The target is a bacterial phosphinothricin acetyltransferase, with this sequence: MLIKKLLPEHWESVKKIYELGIATGLATFETQVPDWNNWDEKHLPFGRLVCIIDERVAGWVAISSVSSRDVYKGIAEISIYIHPSFKGLGIGFVLLNNVISESEENGIWTLQAGIFEENKSSYRLHEKAGFRKVGYRENLGQVNNQWHNIILFERRSKLVGFNLI

The starting design is an 84-residue minibinder: MTKKEIADEKLEEFIEVLQDDEEGGEKLTDEEIEAFRDFADKALEEMDEDSDEITNSQLRRFLIALFNFAVENIPSFRERVENQ

Folding the sequences together gives this model.
Amino acid sequence: MLIKKLLPEHWESVKKIYELGIATGLATFETQVPDWNNWDEKHLPFGRLVCIIDERVAGWVAISSVSSRDVYKGIAEISIYIHPSFKGLGIGFVLLNNVISESEENGIWTLQAGIFEENKSSYRLHEKAGFRKVGYRENLGQVNNQWHNIILFERRSKLVGFNLI
Amino acid sequence: MTKKEIADEKLEEFIEVLQDDEEGGEKLTDEEIEAFRDFADKALEEMDEDSDEITNSQLRRFLIALFNFAVENIPSFRERVENQ
């Protein structure tokens, strides 16, 4: 197993895994994968990782800003996707813990995730990685003619964001 | 938390993830779990002995080492990884 920075050379594999995630109907309100330039612009330049097993990309994780307001600069939303063929191998746990560490190194004091209530696998993964359920959002949006309730998870770093300004 | 407490917590969380039958996991034998704990203790001892704290770099390497140990030493897990 290797954990590497997500680079443009990984995009075809990342795109495929993202497409498979969208196809589940359980991961996101997105209906299609953006092109590389749009994906790259949306995500922070740090906290973007791929997991590689036997020269294959098994999963990816990235983070994005939640607000343009400077007071919230230390808050990011996490997106994590595991290739279906690599599920149940602890790869999501390893990726999630690695991005938590990298986010803290780069000044992020809070990670957030919005998880479809039906996505029990993602719920368990975030809970095991130390995320706390902070909210339940009723029928927040729809995809594939179905409304979804969203569980809001959050992890407050114990290492970053304690200095008073 | 101490370095050992963090490592023990991450090991037990990883073992629980590997055993999640809803994710296609299988129960490990008591001997496999004991081998995991012994490996984790050795990996912890090989970290910087002059510090009671675990760095983010050490934690990243520790988690990767746990995965690689599972592939090398748990036949059912190795088979699942190799059949991908």

The site centres on a target helix carrying nonpolar Phe93 and Val94, then polar Asn97 and Ser101, then acidic Glu104 and Glu105. Nearby lie the target's Leu89 loop and a helix bearing basic Arg124 and Lys128. The binder meets them with helices 1, 3 and 4 and adjoining loops. All structures and outcomes here are computed predictions, plausible but unverified by experiment.

## Round 1: p.Arg60Lys

Binder Arg60, in helix 3, rests against target Asn98 and Glu102 and forms a salt bridge with Glu105. Lysine leaves predicted binding about level and is not kept. It touches target Asn98 and Ser101 and preserves the bridge, so positive charge may be what matters.

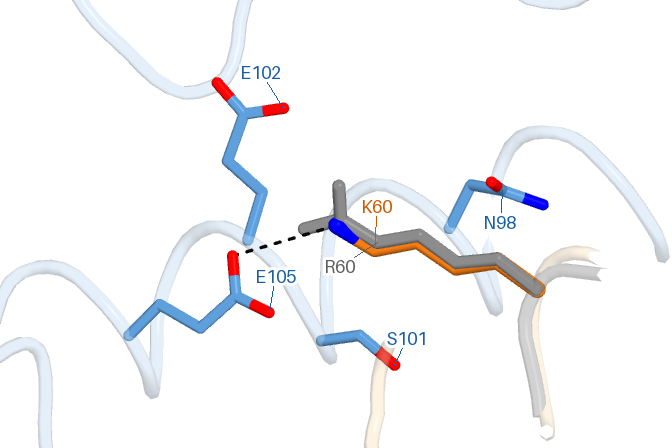
Binder p.Arg60Lys, old side chain gray and new orange, with target Asn98, Ser101, Glu102 and Glu105 in blue. Each close-up shows one of several predicted models, with close polar atoms joined by dashes; the text counts only contacts that most of the models share.

## Round 2: p.Phe77Tyr

In helix 4, binder Phe77 leans on target Leu89. Adding a hydroxyl is expected to reduce affinity. Tyrosine still touches that leucine, but its polar tip may suit the greasy contact less well.

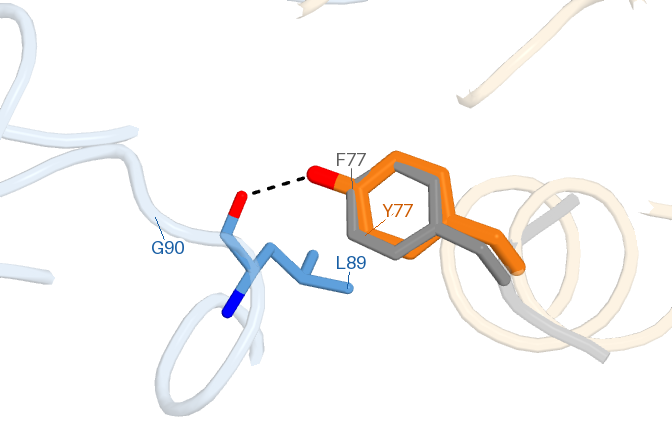
Binder p.Phe77Tyr beside target Leu89 and Gly90.

## Round 3: p.Leu63Tyr

Binder Leu63, in helix 3, sits against target Val94 and Asn97. The tyrosine variant is a poorer predicted binder. The ring also reaches target Phe93, but binder Lys10 loses its hydrogen bond to target Asn97, which suggests crowding.

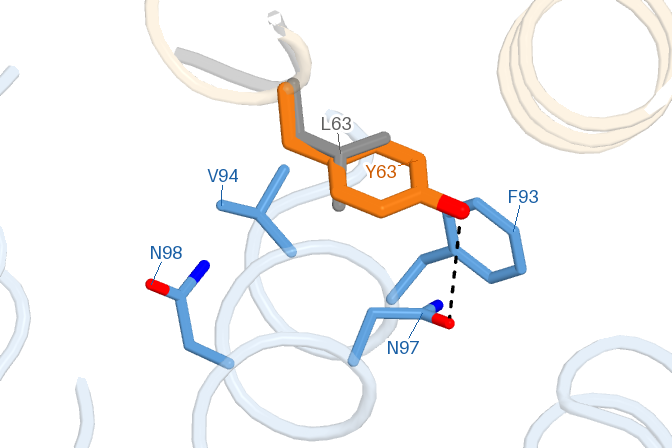
Binder p.Leu63Tyr with target Phe93, Val94 and Asn97.

## Round 4: p.Glu13Gln

Binder Glu13, in helix 1, lies against target Phe93. Glutamine is superior by the score and enters the parent sequence, the best design so far, on which edits are made. It keeps that contact, and a neutral amide is probably cheaper to shield from water than a carboxylate. Meanwhile, target Lys128 switches its salt bridge from binder Glu16 to Asp20.

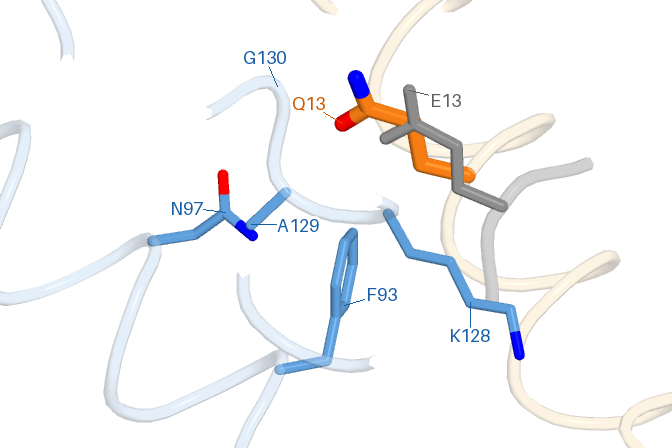
Binder p.Glu13Gln near target Phe93, Asn97 and Lys128.

## Round 5: p.Glu16Asp/p.Asn56His

Binder Glu16, in helix 1, only grazes target Lys128, while binder Asn56, in helix 3, hydrogen-bonds to target Ser101 and Glu105. The pair is expected to enhance affinity and is carried forward. Asp16 forms a salt bridge with target Lys128, and His56 lies across target Ser101, Glu104 and Glu105, hydrogen-bonding to Glu104 and, through its backbone, Ser101. Either edit could supply the gain.

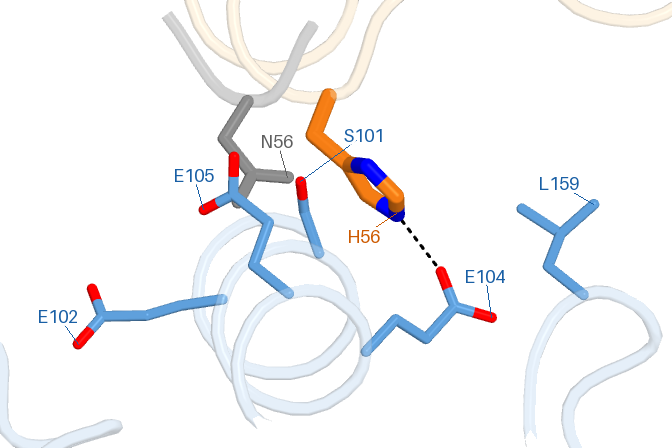
Binder p.Asn56His with target Ser101, Glu104 and Glu105.

## Round 6: p.Leu63Val

Binder Leu63 now touches only target Asn97. Valine makes a better predicted binder and joins the parent sequence. Though smaller, it meets target Phe93, Val94 and Asn97, and binder Phe67 gains contact with target Val94. Given tyrosine's result, a compact side chain probably lets the helices fit more closely.

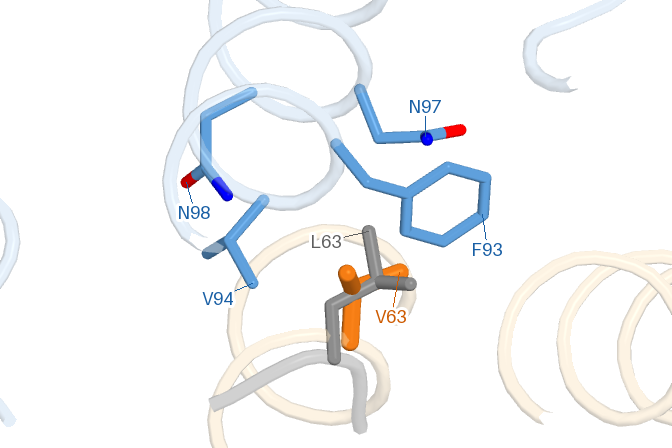
Binder p.Leu63Val facing target Phe93, Val94 and Asn97.

## Round 7: p.Phe77Leu

This edit removes the binder ring that touches target Leu89. Predicted affinity hardly moves, and the parent sequence stands. Leucine makes the same contact, suggesting that nonpolar character matters more here than aromaticity.

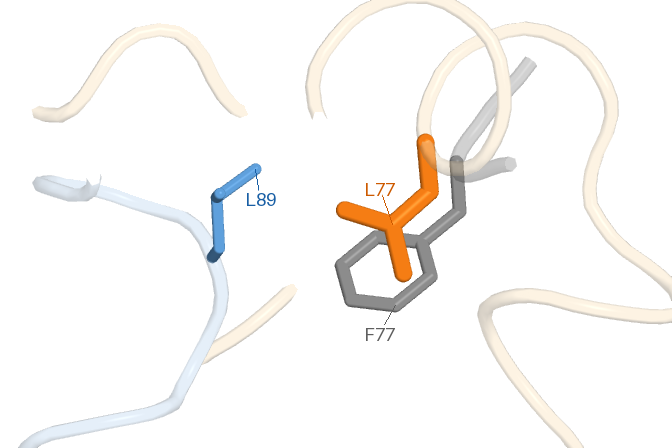
Binder p.Phe77Leu beside target Leu89.

## Round 8: p.Glu23Pro

Binder Glu23, in the loop after helix 1, hydrogen-bonds to target Ser121 and pairs with the charge of Arg124. Proline is expected to hurt. It makes no lasting contact, and binder Glu22 also leaves target Arg124. These losses are the likely cause, perhaps with proline's rigidity reshaping the loop.

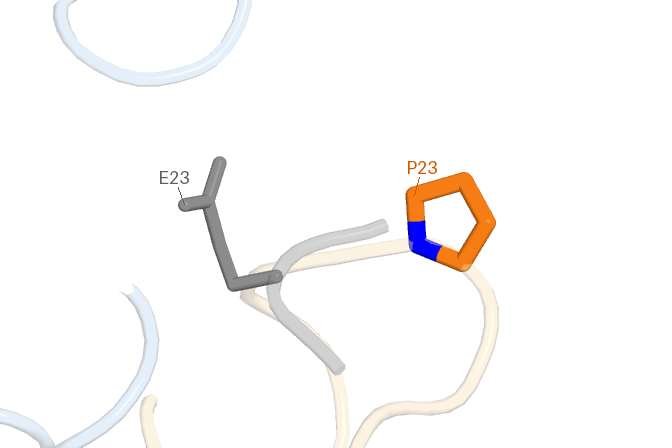
Binder p.Glu23Pro, with the old binder overlaid on the new pose and no target residue within drawing range.

## Round 9: p.Arg60Lys

Binder Arg60 now hydrogen-bonds to target Ser101 as well as bridging to Glu105. The edit is neutral by the score and is left out. Lysine loses the hydrogen bond but holds the bridge, again pointing to charge.

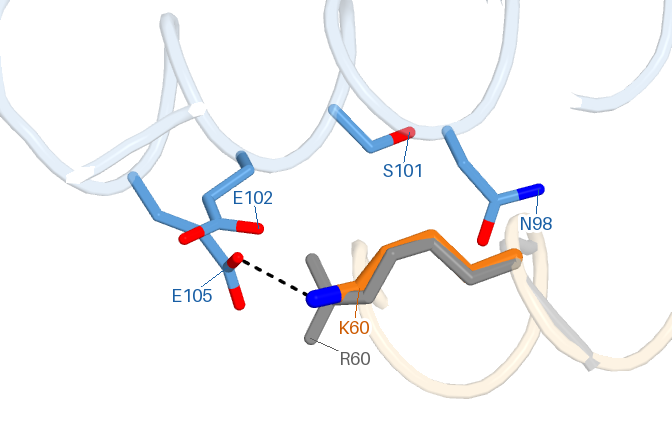
Binder p.Arg60Lys near target Asn98, Ser101 and Glu105.

## Round 10: p.Glu23Leu/p.Arg80Lys

Binder Glu23 engages target Ser121 and Arg124, while binder Arg80, in helix 4, touches target Leu89 and hydrogen-bonds to Gly88's backbone. Together the edits leave expected affinity much the same, and neither is kept. Leu23 nestles against target Ser121, Arg124 and Leu125 and gains a backbone hydrogen bond to Gly88, while binder Lys80 retains only target Leu89. The new contacts may offset the lost polar ones.

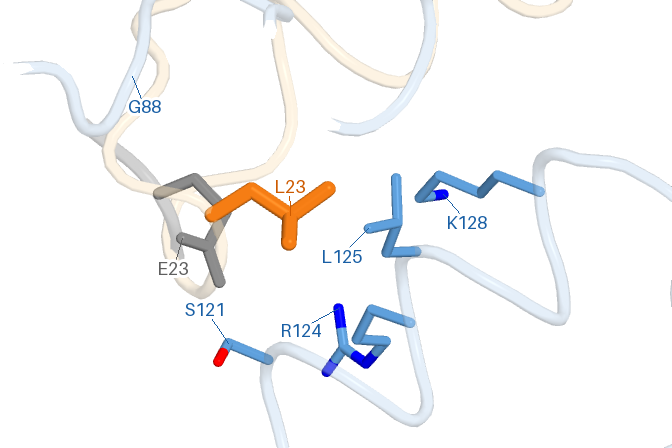
Binder p.Glu23Leu with target Gly88, Ser121, Arg124 and Leu125.

## Round 11: p.Gln13Glu/p.His56Asp

Binder Gln13 touches target Phe93, and binder His56 spans target Ser101, Glu104 and Glu105. The variant is far inferior by the score. Glu13 keeps its contact, but Asp56 loses histidine's and puts negative charge near target Glu104. Repulsion probably compounds the cost of undoing round 4.

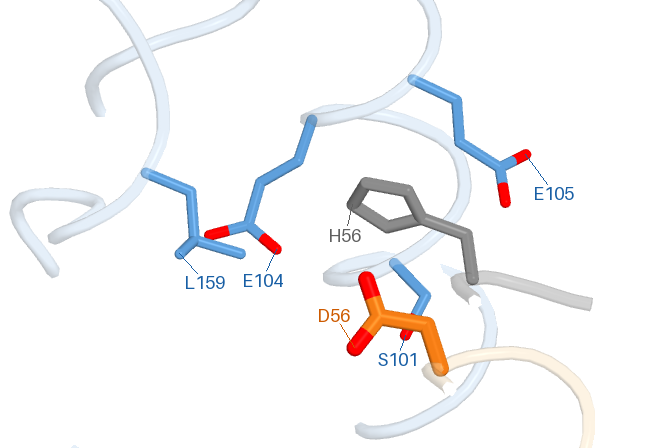
Binder p.His56Asp facing target Ser101, Glu104 and Glu105.

## Round 12: p.Phe67Gly/p.Gln84Asn

Binder Phe67, in helix 3, covers target Met1, Ile53, Ile91 and Val94. The binder's terminal Gln84 lies against target Ser85, Phe86 and Leu89. These edits are expected to reduce affinity. Gly67 merely brushes the patch, while Asn84 leaves target Leu89 and hydrogen-bonds to Ser85. Uncovering the hydrophobic patch seems the likelier cause, though glycine is not tested alone.

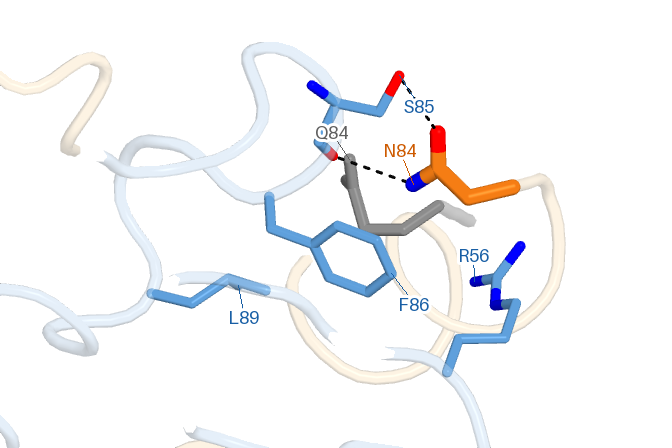
Binder p.Gln84Asn with target Arg56, Ser85, Phe86 and Leu89.

## Round 13: p.Arg60Lys/p.Phe77Leu

Binder Arg60 bridges to target Glu105, and binder Phe77 touches target Leu89. The combination is a comparable predicted binder, so the parent sequence stays. Both contacts survive, probably because each edit conserves the relevant chemistry.

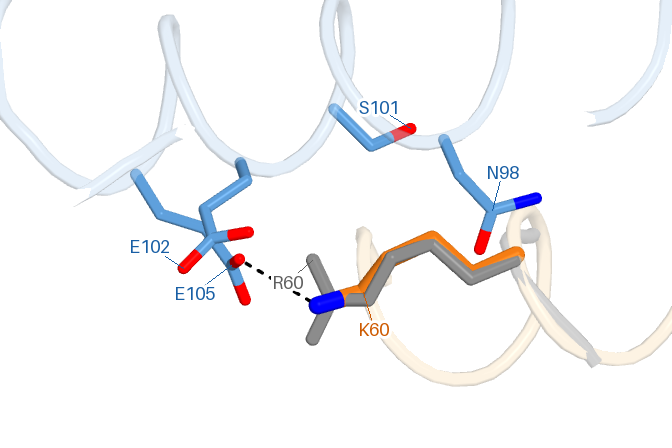
Binder p.Arg60Lys beside target Asn98, Ser101 and Glu105.

## Round 14: p.His56Leu/p.Val81Leu

Binder His56 hydrogen-bonds to target Ser101 and Glu104, and binder Val81, in helix 4, touches target Leu89. The result is a far poorer predicted binder. Leu56 keeps histidine's neighbours without its hydrogen bonds, while Leu81 additionally reaches target Ile53. Covering acidic groups with a nonpolar side chain is probably costly, although extra bulk at binder position 81 may contribute.

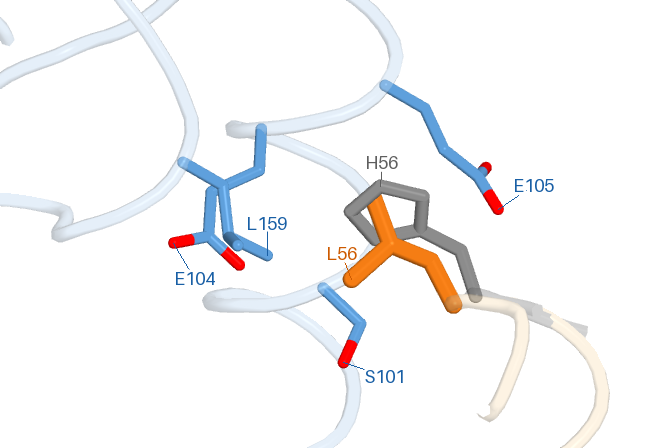
Binder p.His56Leu with target Ser101, Glu104 and Glu105.

## Round 15: p.Asn68Ser

Binder Asn68, in helix 3, hydrogen-bonds to the backbone of target Met1. The edit is expected neither to help nor to hurt, and is dropped. Serine has no persistent partner, so that bond appears dispensable.

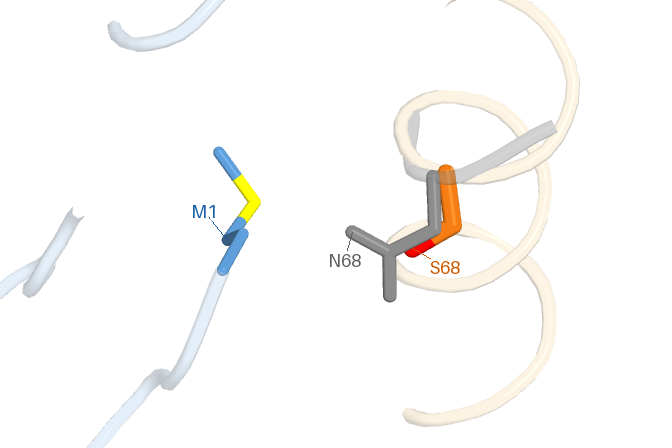
Binder p.Asn68Ser near target Met1.

## Round 16: p.Glu22Phe/p.Gln84Tyr

Binder loop residue Glu22 rests on target Arg124, and binder Gln84 on target Ser85, Phe86 and Leu89. A large reduction in affinity is expected. Phe22 meets target Lys120, Ser121 and Arg124, but binder Asp20 and Glu23 lose their salt bridges to that arginine. Binder Tyr84 loses target Leu89. Disruption of the acidic loop is a plausible cause, but neither edit is isolated.

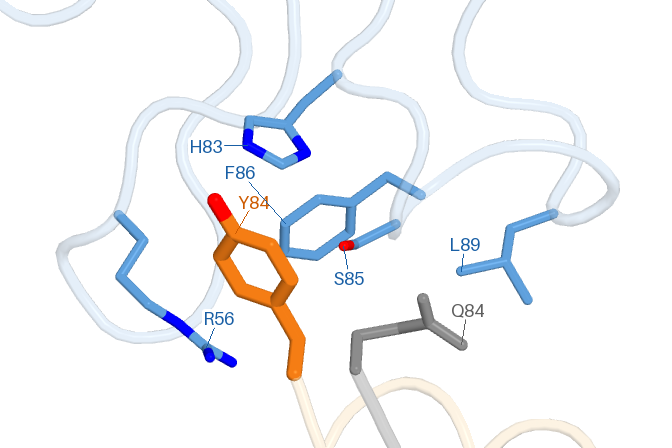
Binder p.Gln84Tyr among target Arg56, Ser85, Phe86 and Leu89.

## Round 17: p.Arg60Lys/p.Gln84Asn

Binder Arg60 pairs with target Glu105, while binder Gln84 lies along the target's Leu89 loop. By the score this is roughly a tie, and neither edit is adopted. Lys60 keeps the bridge, and Asn84 retains target Phe86 and a backbone hydrogen bond to target Arg56. This tolerance of asparagine further implicates glycine in round 12.

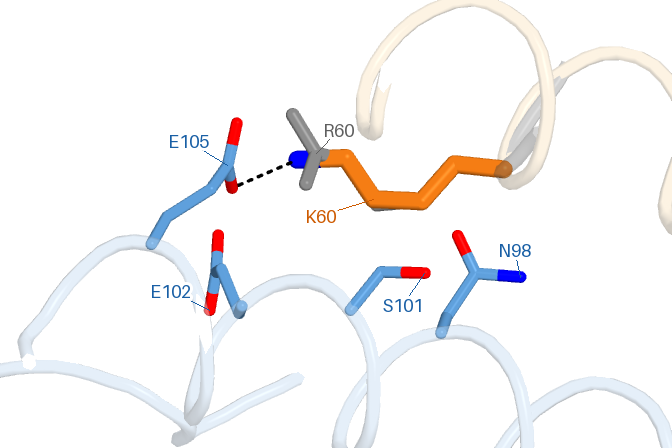
Binder p.Arg60Lys with target Asn98, Ser101 and Glu105.

## Round 18: p.Lys10Ile

Binder Lys10, in helix 1, hydrogen-bonds to target Asn97. Predicted binding is essentially unchanged with isoleucine, so lysine stays. Ile10 touches target Phe93 instead, apparently trading a polar contact for a nonpolar one of similar worth.

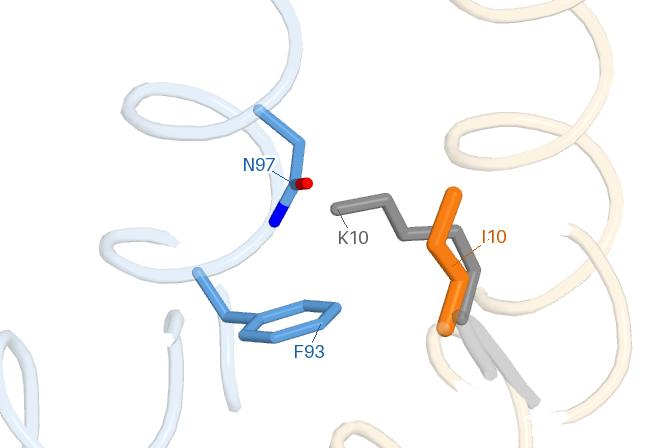
Binder p.Lys10Ile beside target Phe93 and Asn97.

## What this target wants

The best design carries p.Glu13Gln/p.Glu16Asp/p.Asn56His/p.Leu63Val. It is far superior to the start by the score, and its interface is predicted with confidence.

Its sequence is: MTKKEIADEKLEQFIDVLQDDEEGGEKLTDEEIEAFRDFADKALEEMDEDSDEITHSQLRRFVIALFNFAVENIPSFRERVENQ

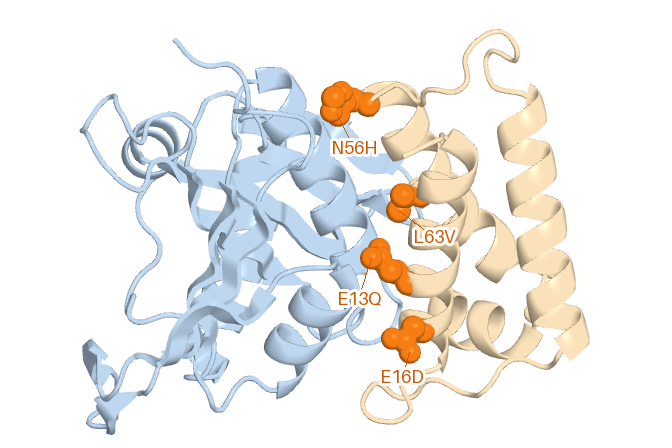
The final complex, with the target pale blue, the binder pale orange and side chains that differ from the start as orange spheres.

The predictions favor a close-fitting, uncharged centre. On the binder, that means compact valine at 63 against target Phe93 and Val94, neutral glutamine at 13 beside the same ring, and probably a large hydrophobic side chain at 67. Binder position 77 accepts phenylalanine or leucine against target Leu89.

Around that centre, they favor complementary polar groups. Binder His56 and either arginine or lysine at 60 face target Glu104 and Glu105, while binder Asp16, Asp20 and Glu23 face the target's Arg124 and Lys128 patch. The hydrogen bonds from binder positions 10 and 68 appear optional.

The predictions disfavor tyrosine at binder positions 63 and 77 and proline at 23. Less certainly, since the evidence comes from paired edits, they also warn against aspartate or leucine at 56, glycine at 67, and aromatic rings at 22 and 84 together.